How does a nanobody hold on to a surface that is part oily and part charged? The target here is a BTB/POZ domain-containing protein from Ditylenchus destructor, and its binding site mixes aromatic and aliphatic side chains with acidic and basic ones. A binder has to cover the hydrophobic parts without leaving polar groups stranded, cut off from water and with no partner.

The target sequence: MSVNNPTPNSEWIRLNVGGKVFQTRKDTLSRYPDTFLDRLVNGGLPSDKDESGAYLIDADPEHFRTILNYLRRGSVTLDASKVILGDLLREADFFNIEPLVDEILPRTASGMWQLANGWRGR

The starting design, a 124-residue nanobody: QVQLQESGGGLVQAGGSLRLSCTVSGRLSWNFTLGWFRQAAGKGREFVAAMGWIGGRTYHTDSVKGRFTISKDSAKNTMYLQMNSLKPEDTAVYYCAHTEFFIYAFLEEAYDNWGQGTQVTVSS

Computed backbone of the complex, before any changes:
Amino acid sequence: MSVNNPTPNSEWIRLNVGGKVFQTRKDTLSRYPDTFLDRLVNGGLPSDKDESGAYLIDADPEHFRTILNYLRRGSVTLDASKVILGDLLREADFFNIEPLVDEILPRTASGMWQLANGWRGR
Amino acid sequence: QVQLQESGGGLVQAGGSLRLSCTVSGRLSWNFTLGWFRQAAGKGREFVAAMGWIGGRTYHTDSVKGRFTISKDSAKNTMYLQMNSLKPEDTAVYYCAHTEFFIYAFLEEAYDNWGQGTQVTVSS
């Protein structure tokens, strides 16, 4: 069977985040343009891979499941009893996920101070 | 360590333009933020503008918004500050600086490395 197989968003991607391996679809990582993960998997950034071919990401894996689920669903449950919002905010900033930063920022003490001082985050 | 070098300062008439450059080198993470600060004679150092390296988020302080534009050339590891419609009150030493997170970019104390500065003088 001859297959013309343009499969840009059906591809599965492996990510090695601080030694922990995650797997998801390429279109999940590209949900929001110009995020770190979008640029990484679409060839916009230099990248290293481990021996298995997973993208090596020098970042804290502790909150990466929450980051990844946000990319999967476009939403996140922000419950301070279950998530350290300051840590999640820094991870969202690192990955340049602007809509997630904008959602978390007003819920943190540092974010309320930034808003009071004219910082609006873009 | 991160190293920063500014260039492009000089003397310009009010209403004129200048472009500052900041070249960054050293041990850089995948994402970081470069900021511009300025210090007029006898005053404290104040935030001007910042850019997150990945995705290009930017912020400008209100007094320069619409007149100054921040940009980059990733191949040269260089950030630019295009300054238009310059006023005598823009006269200052301009510094570029490095910090890890864009969300803290307006806070001088968040920056871990600073350039030596470049003088901008705007005459009446």

All structures and binding outcomes here come from computer prediction, not from lab measurement. Residues are numbered sequentially along each chain, with no antibody numbering scheme. Each variant is built on the working design, the best so far, and compared with it.

## Position 31

How does N to L at position 31, in CDR1, affect the bound state?

Result: The bound state is predicted to be destabilised.

The binder's N31 lies against the target's F94 and hydrogen-bonds to the backbone of D93 and F94. Leucine is similar in size, but its side chain cannot make those bonds, and it only grazes F94. The salt bridge from binder R57 to target E98 also disappears. The spot seems to need a polar group, so N31 stays.

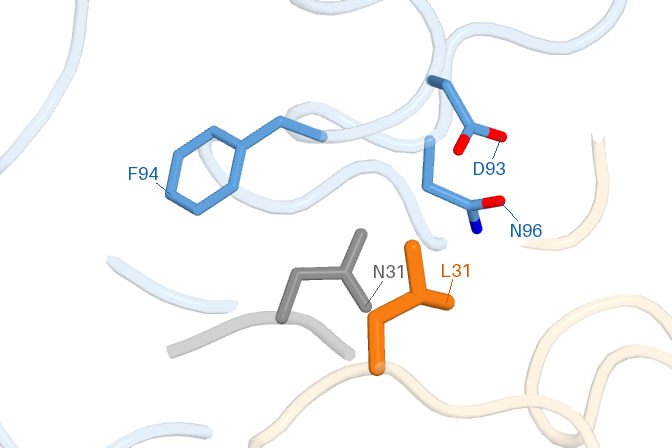
N to L at position 31 near target D93, F94 and N96, with the old side chain gray, the new one orange and target residues blue. These views use one predicted model apiece and draw its polar contacts as dashes; some don't hold up in repeat predictions, and the text doesn't count them.

## Positions 59 and 103

Do Y to W at position 59 and I to V at position 103 give the target a stronger partner?

Result: Yes, a stronger partner is predicted.

In CDR2, the larger ring of W59 keeps the tyrosine's contact with target W119 and also reaches Q114. In CDR3, V103 does what isoleucine did, touching target L89 and D93 and bonding through its backbone to D93 and Q114. The binder also resettles, rearranging its CDR1 contacts. Neither mutation can be credited alone, and both enter the working design.

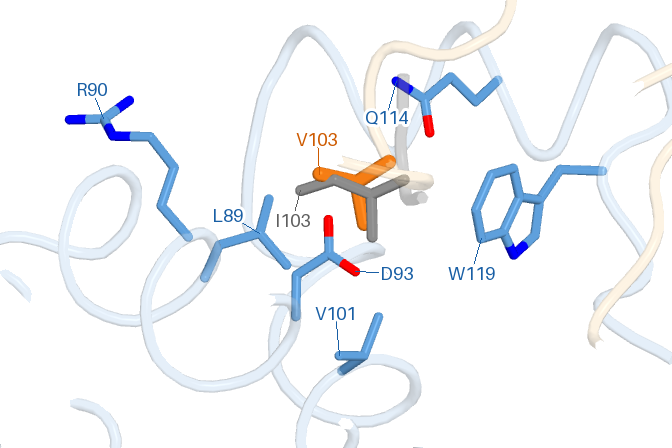
I to V at position 103, with target L89, D93, Q114 and W119.

## Position 57

Good or bad for binding: R to D at position 57, in CDR2?

Result: Very bad, the prediction says.

In the working design, R57 rests against the target's E98 and forms a salt bridge with its D102. Aspartate reverses the charge. It finds a new partner in target R122, but it gives up D102 and sits close to the negative E98. That repulsion probably contributes to the large drop, and R57 stays.

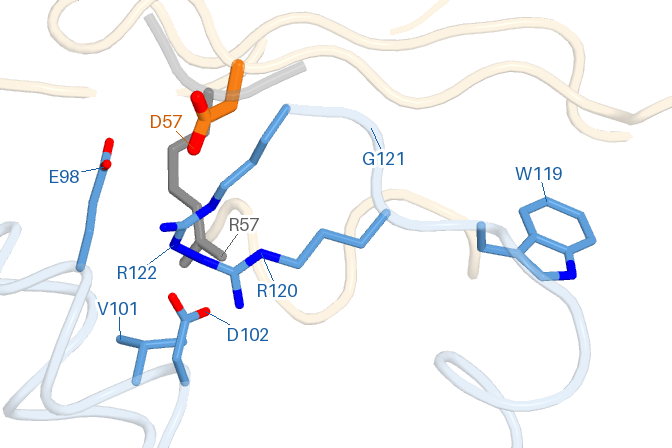
R to D at position 57, with target E98, D102 and R122.

## Positions 55 and 102

What do G to N at position 55 and F to I at position 102 do to the bound state?

Result: They are predicted to destabilise it.

In CDR2, N55 gains a hydrogen bond to target E98, which glycine only brushed. In CDR3, I102 keeps the backbone bond to target D93 but loses the phenylalanine's contact with W119. The salt bridge from binder R57 to target D102 breaks too. Either mutation could be responsible, and neither is kept.

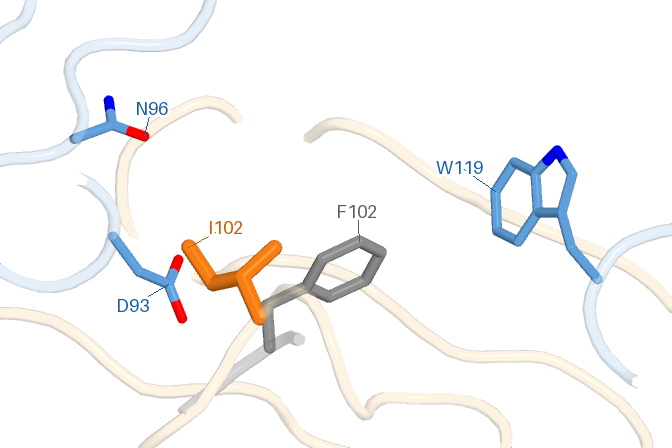
F to I at position 102, with target D93, N96 and W119.

## Position 57 again

Does R to K at position 57 make a stronger partner for the target?

Result: No, a weaker one is expected.

Lysine keeps the positive charge and the contact with target E98, but does not bridge to D102. Arginine's longer reach and broad, flat tip may matter here as well as its charge. That fits both substitutions, with lysine costing less than aspartate. The working design keeps R57.

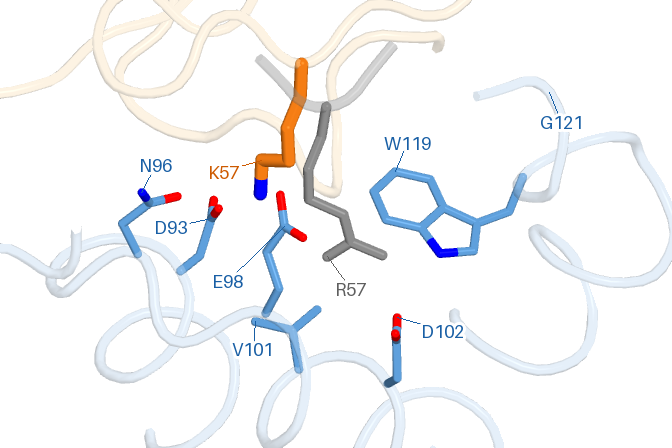
R to K at position 57, with target E98 and D102.

## Positions 55 and 58

Are G to L at position 55 and T to N at position 58, both in CDR2, good or bad for binding?

Result: Bad, as modelled.

L55 reaches target F36, R39, L45 and N96, but the binder moves and its neighbouring I54 loses touch with R39 and N96. N58 makes no lasting contact, where threonine skimmed target G121 and R122. The leucine may simply displace its neighbour, though the paired mutations leave the cause open. Both are dropped.

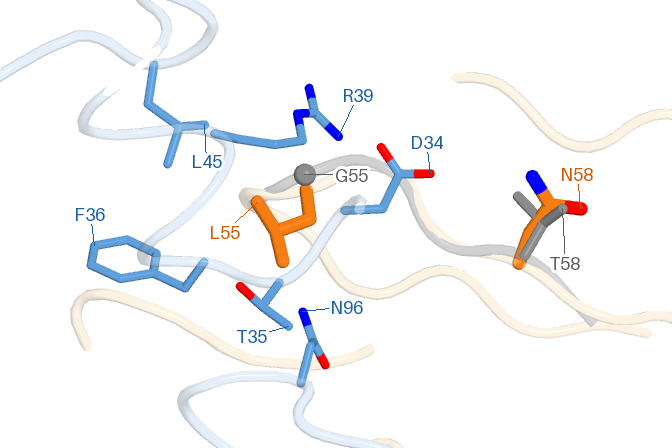
G to L at position 55 and T to N at position 58, with the old binder laid onto the new pose near target F36, R39, L45 and N96.

## Position 101

How does the bound state respond to F to L at position 101, in CDR3?

Result: Its predicted stability is about the same.

Like phenylalanine, leucine lies against target R90 and D93, and it also touches F94. Elsewhere, binder W30 loses its hydrogen bond to the F94 backbone. An aromatic ring appears optional here, but with no clear gain, F101 stays.

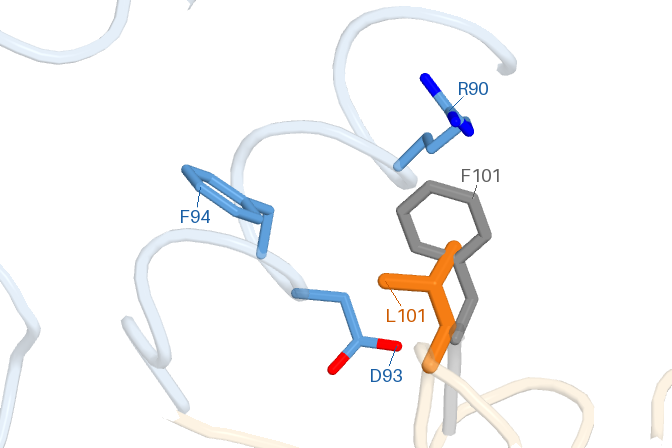
F to L at position 101, with target R90, D93 and F94.

## Positions 58 and 103

Would the target find a stronger partner with T to Y at position 58 and V to F at position 103?

Result: No, the computed partner is weaker.

Y58 finds no consistent contact. F103 reaches target L105, but loses the backbone bonds that valine made to D93 and Q114. The binder shifts, and its F102 also loses a backbone bond to D93. The bulky ring may push CDR3 out of place, although Y58 could share the blame. Neither is kept.

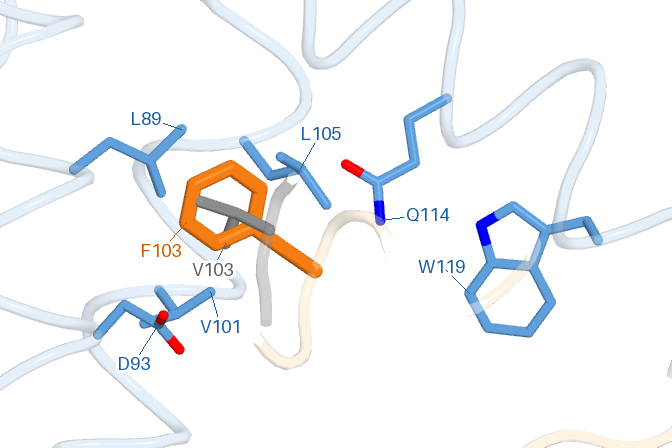
V to F at position 103, with target L89, D93, L105 and Q114.

## Position 101 again

Good or bad for binding: F to Y at position 101?

Result: Neither, according to the prediction.

Tyrosine covers the same target residues, R90 and D93, and its hydroxyl finds no bonding partner there. Binder N31 gains a bond to the D93 backbone without a clear benefit. As with leucine, the position looks tolerant, and F101 remains.

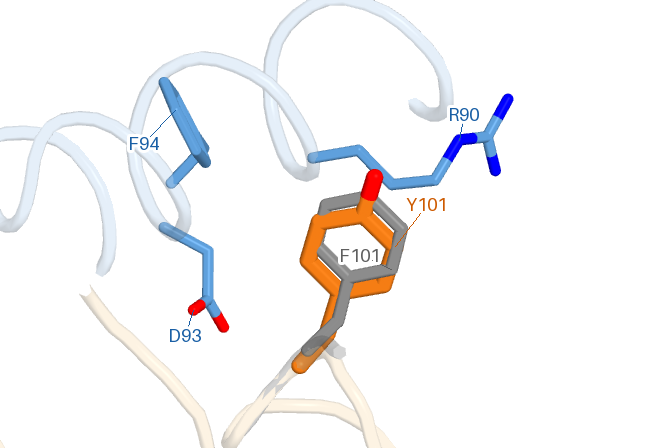
F to Y at position 101, with target R90, D93 and F94.

## Position 103

What is the effect of V to M at position 103 on the bound state?

Result: The bound state is predicted to be greatly destabilised.

Methionine still touches target L89 and D93 and adds R90, but the backbone bonds to D93 and Q114 vanish as the binder moves. Isoleucine and valine both support those bonds, while phenylalanine and methionine do not. A compact side chain that branches close to the backbone probably helps seat the loop. V103 stays.

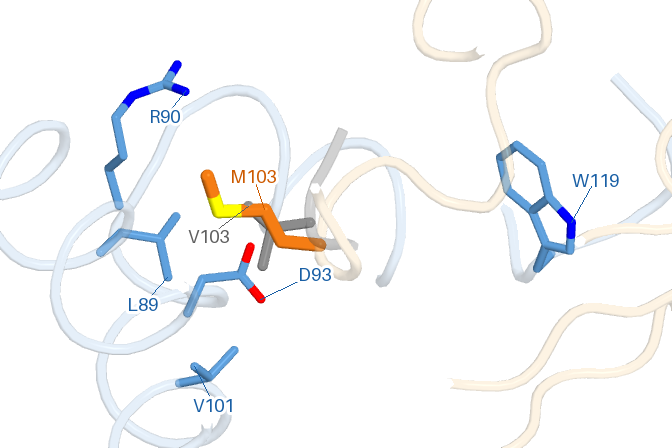
V to M at position 103, with target L89, R90 and D93.

## Position 54

Does I to D at position 54, in CDR2, give the target a stronger partner?

Result: No, it is predicted to give a weaker one.

Isoleucine nestles against target R39 and N96. Aspartate trades this for a salt bridge with R39, while binder W30 loses contact with target T35 and F95 and its bond to F94. The new charge pair may not repay the lost packing and the cost of taking aspartate out of water. I54 is retained.

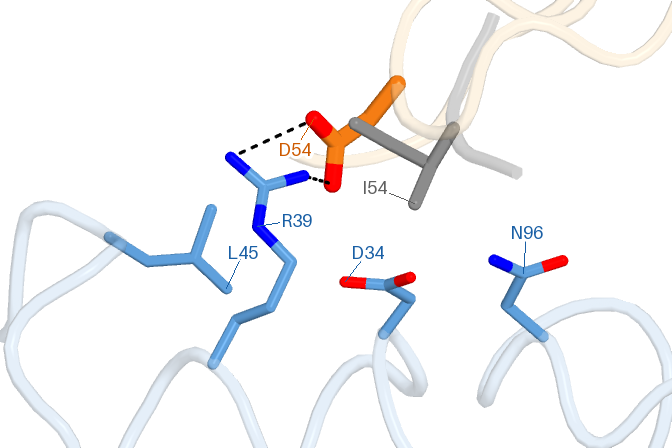
I to D at position 54, with target R39 and N96.

## Position 58

Is T to S at position 58 good or bad for binding?

Result: Neither good nor bad, as computed.

Threonine only skims target G121 and R122, and serine makes no persistent contact. Removing a methyl group at the fringe of the interface seems to matter little. T58 stays.

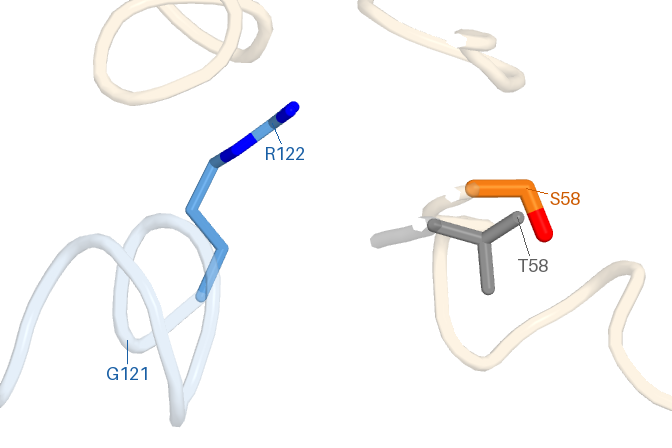
T to S at position 58, with target G121 and R122.

## Position 106

How does F to L at position 106, in CDR3, affect the bound state?

Result: The modelled bound state is about as stable as before.

Leucine keeps the contact with target Q114 but loses W113. Meanwhile binder L107 picks up W113, and binder V103 reaches target L105, which may make up the difference. The working design keeps F106.

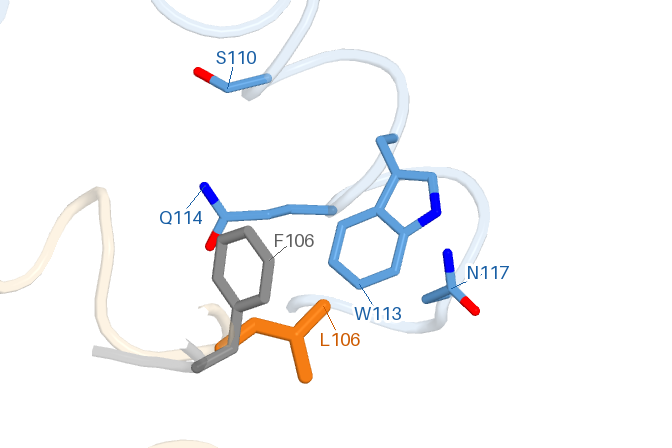
F to L at position 106, with target W113 and Q114.

## Position 52

Is the binder a stronger partner with G to R at position 52, in CDR2?

Result: Yes, it is predicted to be stronger.

Glycine has no regular contact with the target. Arginine reaches across to target D93, forming a salt bridge with its side chain and a hydrogen bond to its backbone. Binder I54 loses contact with target N96, but the new bonds apparently outweigh that. R52 joins the working design.

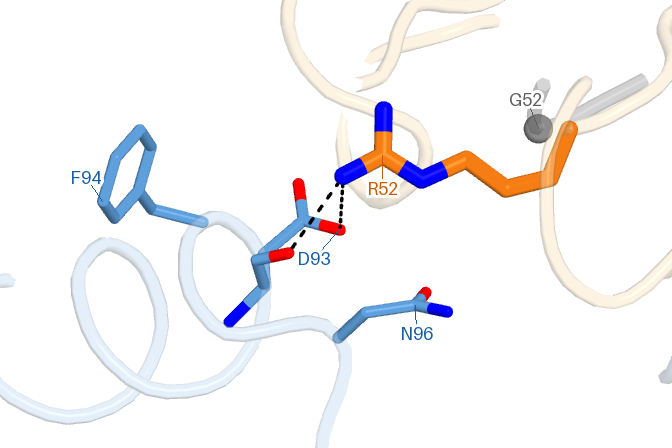
G to R at position 52, with target D93, F94 and N96.

## Position 30

Good or bad for binding: W to Q at position 30, in CDR1?

Result: Good, the prediction says.

Tryptophan spreads across target T35, F36, L45, F94, F95 and N96 and bonds to the F94 backbone. The slimmer glutamine keeps F36 and F94 and hydrogen-bonds to the backbone of target L56 and D58. The binder repositions: its N31 now touches F36 and F94 and bonds to the F94 backbone, although its R57 lets go of target D102. The new hydrogen bonds and closer fit of N31 seem to be worth more than the big ring. Q30 is carried forward.

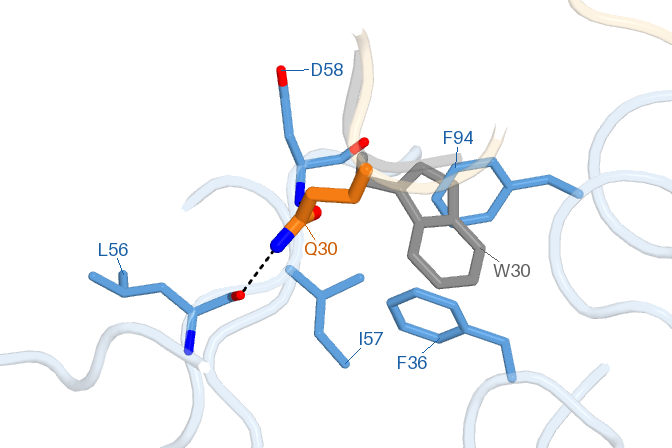
W to Q at position 30, with the old binder laid onto the new pose near target F36, L56, D58 and F94.

## Position 30 again

What does Q to L at position 30 do to the bound state?

Result: It is predicted to destabilise it severely.

Leucine still touches target F36, but loses F94 and the bonds to the L56 and D58 backbone. Farther away, CDR3 loses contacts with target G118 and W119. This suggests that glutamine's advantage depends on its amide, and that being smaller than tryptophan is not enough. Q30 stays.

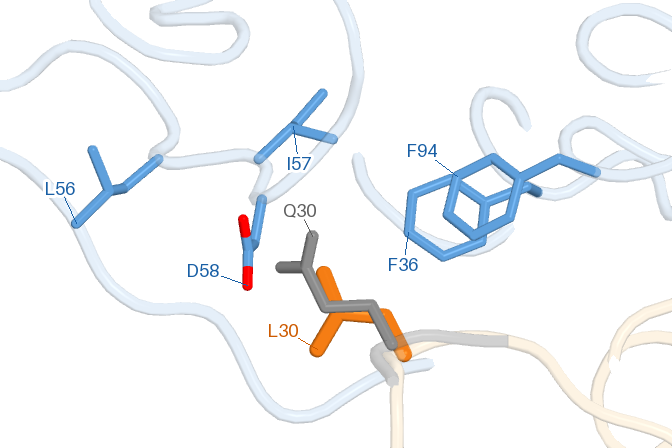
Q to L at position 30, with target F36, L56, D58 and F94.

## What this target wants

The best design overall carries Q30, R52, W59 and V103. It is predicted to bind far better than the starting design, with a confidently modelled interface.

Its sequence: QVQLQESGGGLVQAGGSLRLSCTVSGRLSQNFTLGWFRQAAGKGREFVAAMRWIGGRTWHTDSVKGRFTISKDSAKNTMYLQMNSLKPEDTAVYYCAHTEFFVYAFLEEAYDNWGQGTQVTVSS

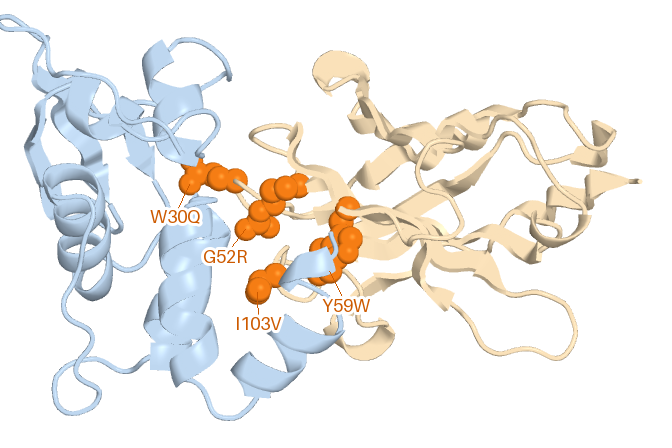
The whole final complex, with the target pale blue, the binder pale orange and the side chains that differ from the start as orange spheres.

In CDR1, the predictions favor amides at positions 30 and 31. These lie against the target's F36 and F94 while hydrogen-bonding to its backbone. Leucine is disfavored at both, despite the aromatic surroundings.

In CDR2, they favor arginine at 52 for the target's D93, and at 57 for its acidic patch, where the final design bridges to E98. Lysine and especially aspartate are poor substitutes at 57. Isoleucine is preferred to aspartate at 54, beside target F36, R39 and L45. Tryptophan at 59 covers target W119, though it was only tested alongside V103. Glycine is the safer choice at 55, with the caveat that its replacements also came in pairs.

In CDR3, the predictions favor a compact, branched residue at 103, with the backbone of 102 and 103 bonded to target D93. Avoid methionine at 103, and probably phenylalanine. Positions 58, 101 and 106 tolerate conservative changes but gain nothing clear from them. Across the site, the predictions favor keeping hydrogen bonds to and from the backbone over simply adding hydrophobic bulk.